# Designing an antibody Fv against an ABC transporter permease

This site on an ABC transporter permease is mostly loop, with charged and polar groups lying beside hydrophobic ones. A binder must compensate for the water it strips from the former while fitting closely against the latter. All structures and outcomes here are computed, and none has been tested by experiment.

Target: MITGFLLYGMLGWIMEILWTGLHSLLKKDYSLMGQTSLWMFPIYGTAVFLEPLFLFLADVPPVVRGGIYMICIYMAEYASGWGLQRVAGVCPWDYSESKYHVNGLIRLDYAPVWFTVGLFFESIFYHFLY

Starting Fv: VH: EVQLVQSGAEVKKPGASVKVSCKASGYTFTDYRMHWVRQAPGQGLEWIGYINPKLGVITYRRKFQGRVTMTADTSTSTVYMELSSLRSEDTAVYYCARAEQGTTYFDYWGQGTLVTVSS VL: DVQVTQSPSSLSASVGDRVTITCRSSQSSDDGYGDDDLSWYLHKPGKAPQLLIYEASKRASGVPDRFSGSGSGTDFTLTISSLQPEDFATYYCQQHHDSIYTFGQGTKVEIK

Numbering is sequential along each chain. The baseline is the best design so far, initially the starting Fv.

## Trial 1: heavy-chain Y50F + light-chain D98N + Y101F

Both tyrosines hydrogen-bond to target E97, and light-chain D98 forms a salt bridge with target K27. What would you anticipate for binding after these mutations?

Result: A predicted decline. Neither phenylalanine can hydrogen-bond to E97, and N98 trades the salt bridge for a hydrogen bond and packing. Lost polar pairing probably contributes, though no mutation is isolated.

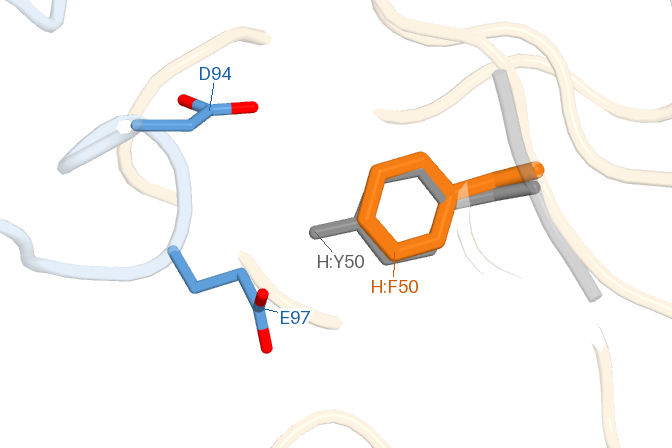
Heavy-chain Y50F near target D94 and E97, with the old side chain gray, the new one orange and the target blue. Each close-up shows one of several predicted models, with close polar atoms joined by dashes; a bond that most other predictions lack is treated as absent in the text.

## Trial 2: heavy-chain G102K + T103I + light-chain Y33L

The heavy-chain G102 backbone hydrogen-bonds to target S96 and H101, while the other two residues only graze the target. Do these mutations make a weaker binder?

Result: Yes, far weaker in prediction. No reliable bound arrangement emerges. One possibility is that a side chain at position 102 disrupts the close backbone approach that glycine allows.

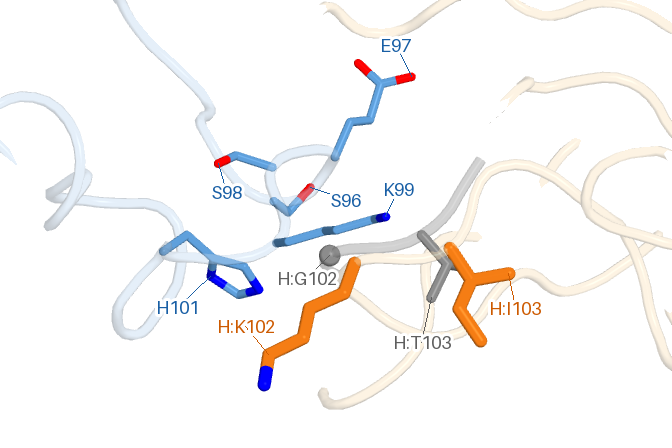
Heavy-chain G102K + T103I near target S96, E97 and H101.

## Trial 3: heavy-chain Y50V

Heavy-chain Y50 rests against target E97 and hydrogen-bonds to it. Would you expect valine to destabilise the complex?

Result: No, predicted stability stays about the same. Valine makes no lasting target contact, so Y50 appears dispensable. This shifts suspicion in trial 1 toward the light-chain mutations.

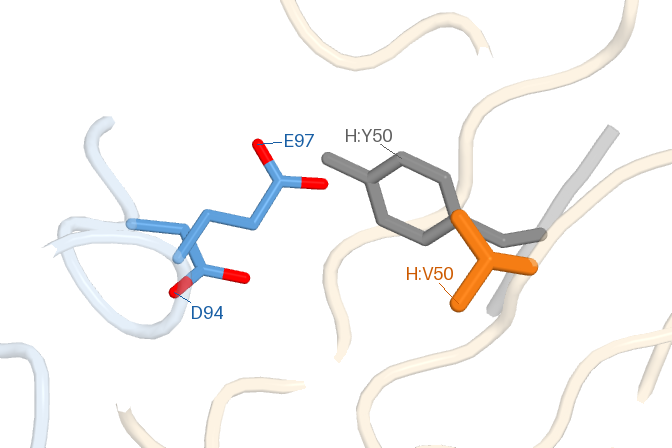
Heavy-chain Y50V near target D94 and E97.

## Trial 4: heavy-chain N52P + L55F + G102S

Heavy-chain N52 hydrogen-bonds to target D94 and S96. The L55 side chain nestles among target C91, D94, G104 and L105, and the G102 backbone bonds to target S96 and H101. Are these mutations likely to make the binder stickier?

Result: No, it is predicted to be far less sticky, with no dependable placement on the target. Proline cannot reproduce asparagine's hydrogen bonds, and glycine is again replaced. Either could contribute, as could phenylalanine's bulk.

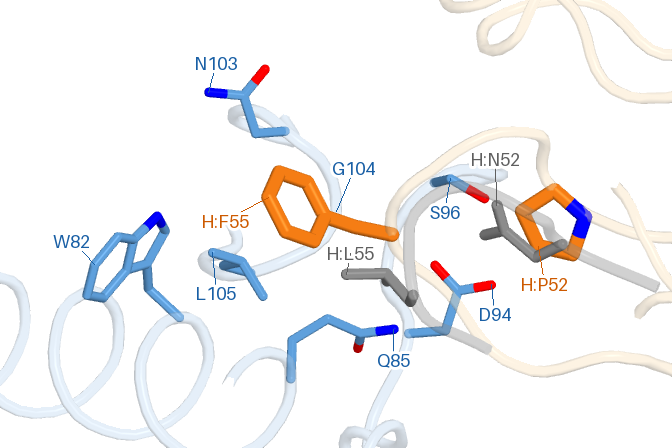
Heavy-chain N52P + L55F near target D94, S96, G104 and L105.

## Trial 5: heavy-chain G56V + light-chain H97G + D98Y

Heavy-chain G56 skims target G89 and V90. Light-chain H97 brushes target K27, the salt-bridge partner of light-chain D98. What outcome would you anticipate?

Result: A decline in predicted binding. Y98 lies against target H23 and K27 without the charge pairing, and heavy-chain L55 loses its backbone bond and packing with target C91. Valine may distort the neighbouring backbone.

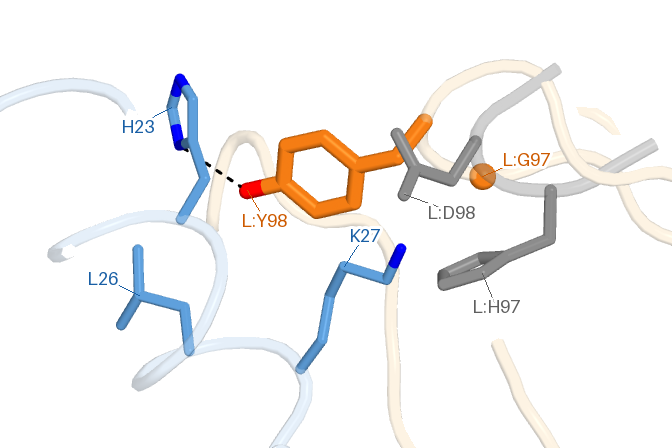
Light-chain H97G + D98Y near target H23, L26 and K27.

## Trial 6: heavy-chain L55M

Heavy-chain L55 touches target C91, D94, G104 and L105, with a backbone bond to C91. Does methionine weaken binding?

Result: Yes, modelled binding is weaker. Methionine keeps the same contacts, so they do not explain the decline.

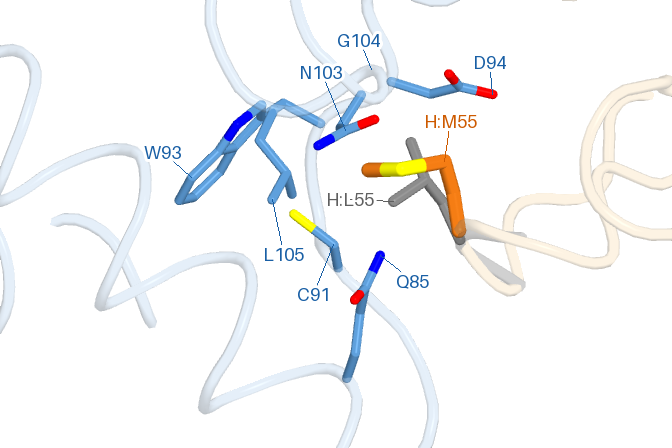
Heavy-chain L55M near target C91, D94, G104 and L105.

## Trial 7: heavy-chain L55S + V57Y + light-chain H97L

Heavy-chain L55 occupies that same patch, heavy-chain V57 touches target D94, and light-chain H97 grazes target K27. Would you expect these mutations to destabilise the complex?

Result: No, it is predicted to be stabilised, and this design becomes the baseline. S55 keeps only the backbone bond, but Y57 spreads across target P92, W93 and D94. Aromatic rings suit proline and tryptophan surfaces, which may outweigh losing both leucine's packing and the light-chain D98 salt bridge.

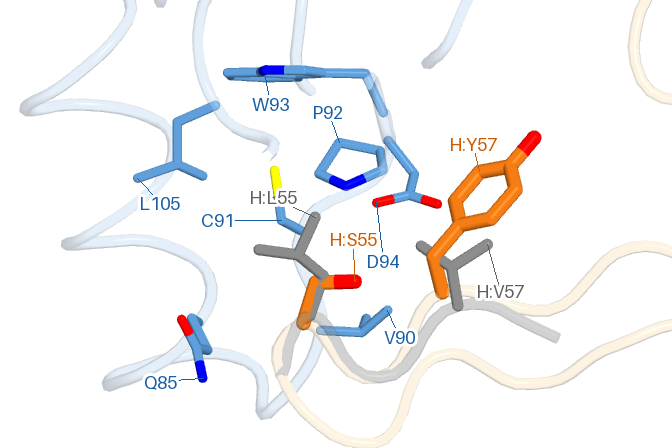
Heavy-chain L55S + V57Y near target C91, P92, W93 and D94.

## Trial 8: heavy-chain Q101T

Heavy-chain Q101 touches and hydrogen-bonds to target S96. Is threonine likely to make the binder stickier?

Result: No, predicted binding is essentially unchanged, and the baseline stays. Threonine loses the hydrogen bond but sits against target S96 and H101, possibly an even trade.

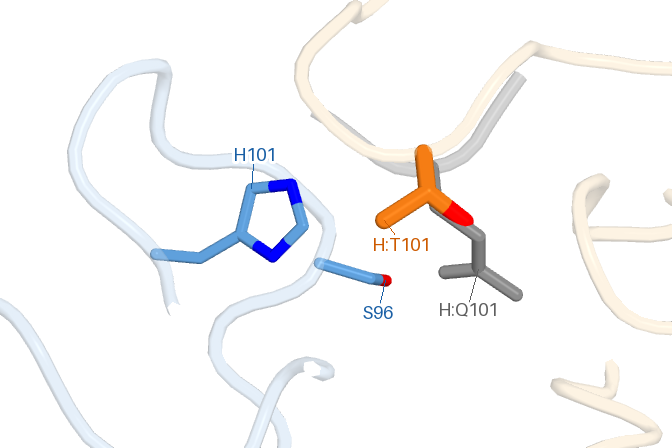
Heavy-chain Q101T near target S96 and H101.

## Trial 9: heavy-chain E100D

Heavy-chain E100 scarcely reaches target S96. If you tried the shorter aspartate, what would you anticipate?

Result: Essentially no predicted change, so E100 stays. Aspartate keeps the charge and remains peripheral, which probably explains the tolerance. Elsewhere, light-chain D98 regains its salt bridge without evident benefit.

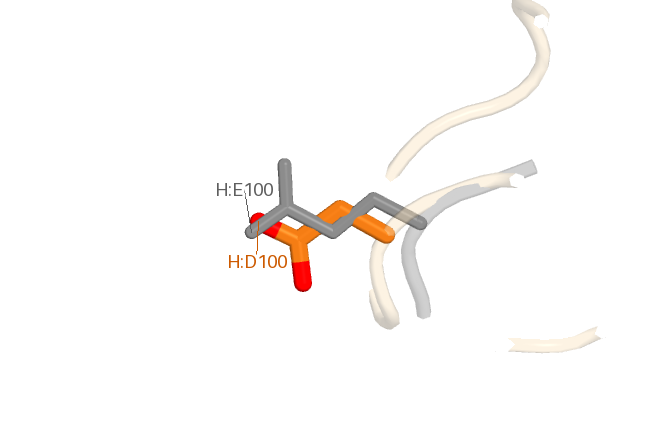
Heavy-chain E100D, with no target residue close enough to be drawn.

## Trial 10: heavy-chain Q101Y

Heavy-chain Q101 still hydrogen-bonds to target S96. Does tyrosine here make a weaker binder?

Result: No, a stronger one is predicted, and it becomes the baseline. The ring covers target S96, H101 and N103, while heavy-chain K54 lets go of N103. Reaching farther than threonine may be what repays the lost hydrogen bonds.

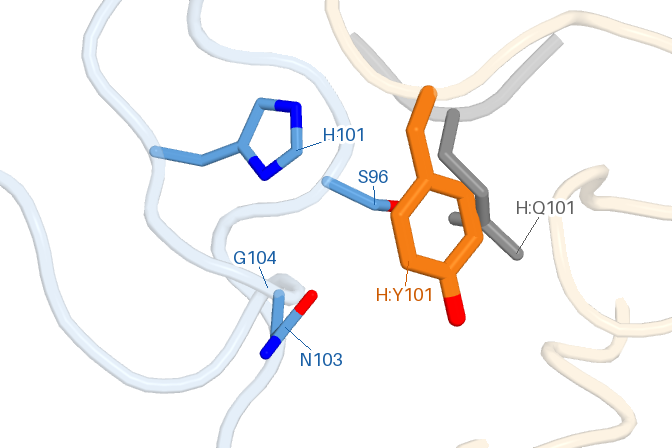
Heavy-chain Q101Y near target S96, H101 and N103.

## Trial 11: heavy-chain Y57T + light-chain L97D + S99Y

Heavy-chain Y57 covers target P92, W93 and D94. Light-chain L97 has no steady partner, and light-chain S99 hydrogen-bonds to target E97. Would you expect these mutations to destabilise the complex?

Result: Yes, computed stability falls. D97 gains a salt bridge with target K27 and Y99 leans on E97, but T57 reaches only D94. Uncovering P92 and W93 is a plausible cause.

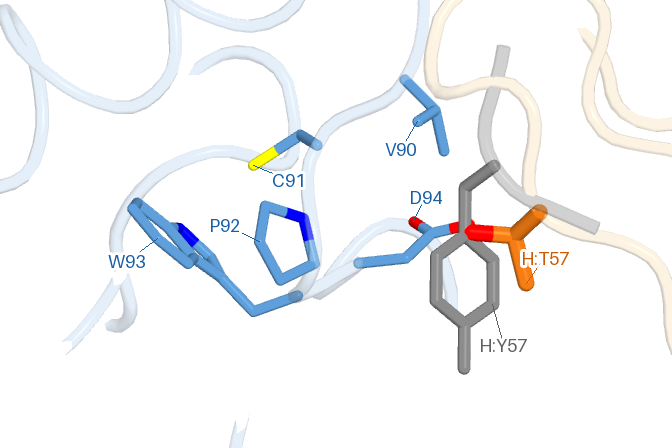
Heavy-chain Y57T near target P92, W93 and D94.

## Trial 12: heavy-chain K54R + S55L + light-chain S99Y

Heavy-chain K54 brushes target Q85 and N103, and heavy-chain S55 offers only its backbone bond to target C91. Light-chain S99 bonds to target E97. Are these mutations likely to make the binder stickier?

Result: Yes, stickier in prediction, giving a new baseline. R54 rests on N103, L55 recovers its packing, and Y99 touches E97 while hydrogen-bonding to the target D94 backbone. Having leucine alongside heavy-chain Y57 may help, although the credit cannot be divided.

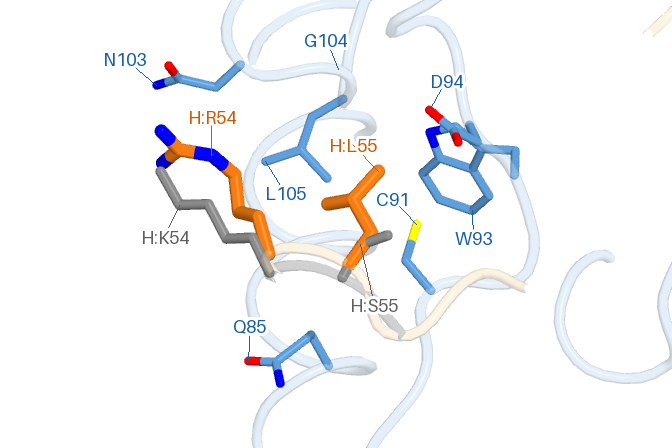
Heavy-chain K54R + S55L near target C91, D94, N103 and L105.

## Trial 13: light-chain Y99K

Light-chain Y99 contacts target E97 and the backbone of target D94. What would you anticipate from lysine?

Result: Essentially no change in predicted binding, so Y99 stays. Lysine keeps the hydrogen bond and forms a salt bridge with E97. The cost of dehydrating the charges may offset their attraction.

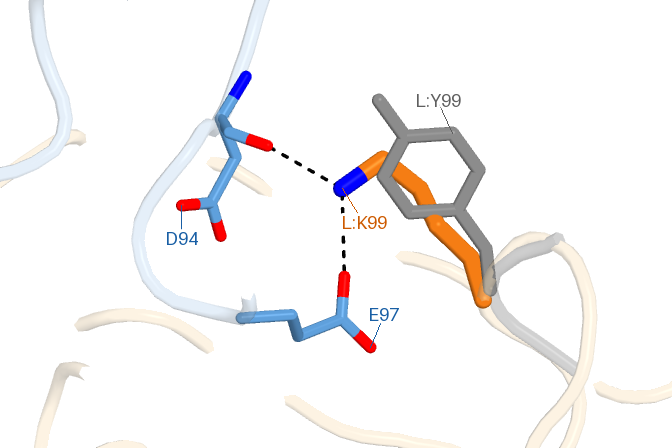
Light-chain Y99K near target D94 and E97.

## Trial 14: heavy-chain R54Q + L55I + light-chain Y33F

Heavy-chain R54 touches target N103, and heavy-chain L55 meets target C91, D94, G104 and L105. Light-chain Y33 now lies against target Y100 and D109, hydrogen-bonding to the latter. Do these mutations weaken binding?

Result: Yes, predicted binding is weaker. Q54 hardly reaches N103, I55 misses G104 and L105, and F33 has no stable contact. Any of these losses could contribute.

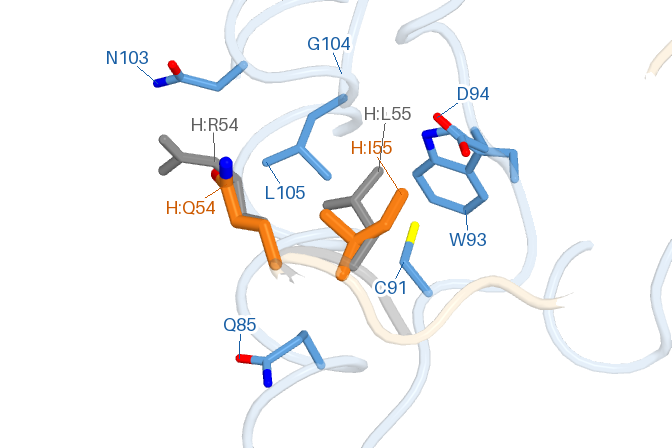
Heavy-chain R54Q + L55I near target N103, G104 and L105.

## The resulting design

The best design comes from trial 12 and carries heavy-chain K54R + V57Y + Q101Y and light-chain H97L + S99Y. Its interface is confidently modelled, and its predicted binding is far better than the starting Fv's.

Final Fv: VH: EVQLVQSGAEVKKPGASVKVSCKASGYTFTDYRMHWVRQAPGQGLEWIGYINPRLGYITYRRKFQGRVTMTADTSTSTVYMELSSLRSEDTAVYYCARAEYGTTYFDYWGQGTLVTVSS VL: DVQVTQSPSSLSASVGDRVTITCRSSQSSDDGYGDDDLSWYLHKPGKAPQLLIYEASKRASGVPDRFSGSGSGTDFTLTISSLQPEDFATYYCQQHLDYIYTFGQGTKVEIK

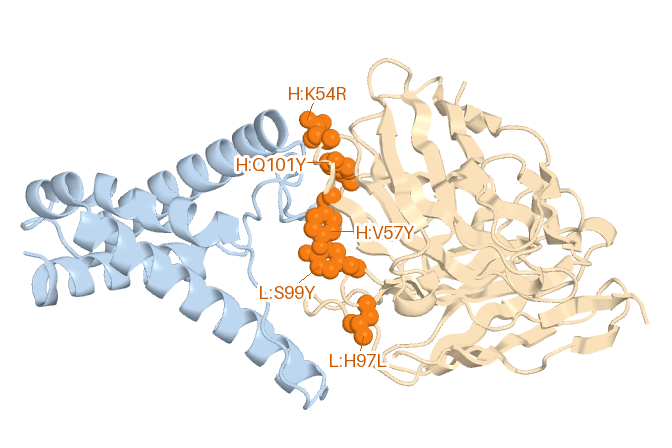
The final complex, with the target pale blue, the binder pale orange and side chains that differ from the start as orange spheres.

## What this target wants

The predictions favor broad packing around a hydrogen-bonded centre. On the heavy chain, that means tyrosine at 57 over target P92 and W93, and tyrosine at 101 across target S96, H101 and N103. Only the latter gain is isolated. Leucine suits heavy-chain 55 better than methionine, although serine also appears in an improved design.

At the centre, heavy-chain R33, N52 and G102 hydrogen-bond to target S96, while light-chain H96 and Y101 bond to target E97. Heavy-chain 50 and 100 and light-chain 99 tolerate the single mutations tried.

The predictions argue against replacing heavy-chain G102 or G56, or removing the hydroxyls of light-chain Y33 and Y101, though these warnings all come from combined mutations. An added salt bridge alone is no guarantee of better predicted binding.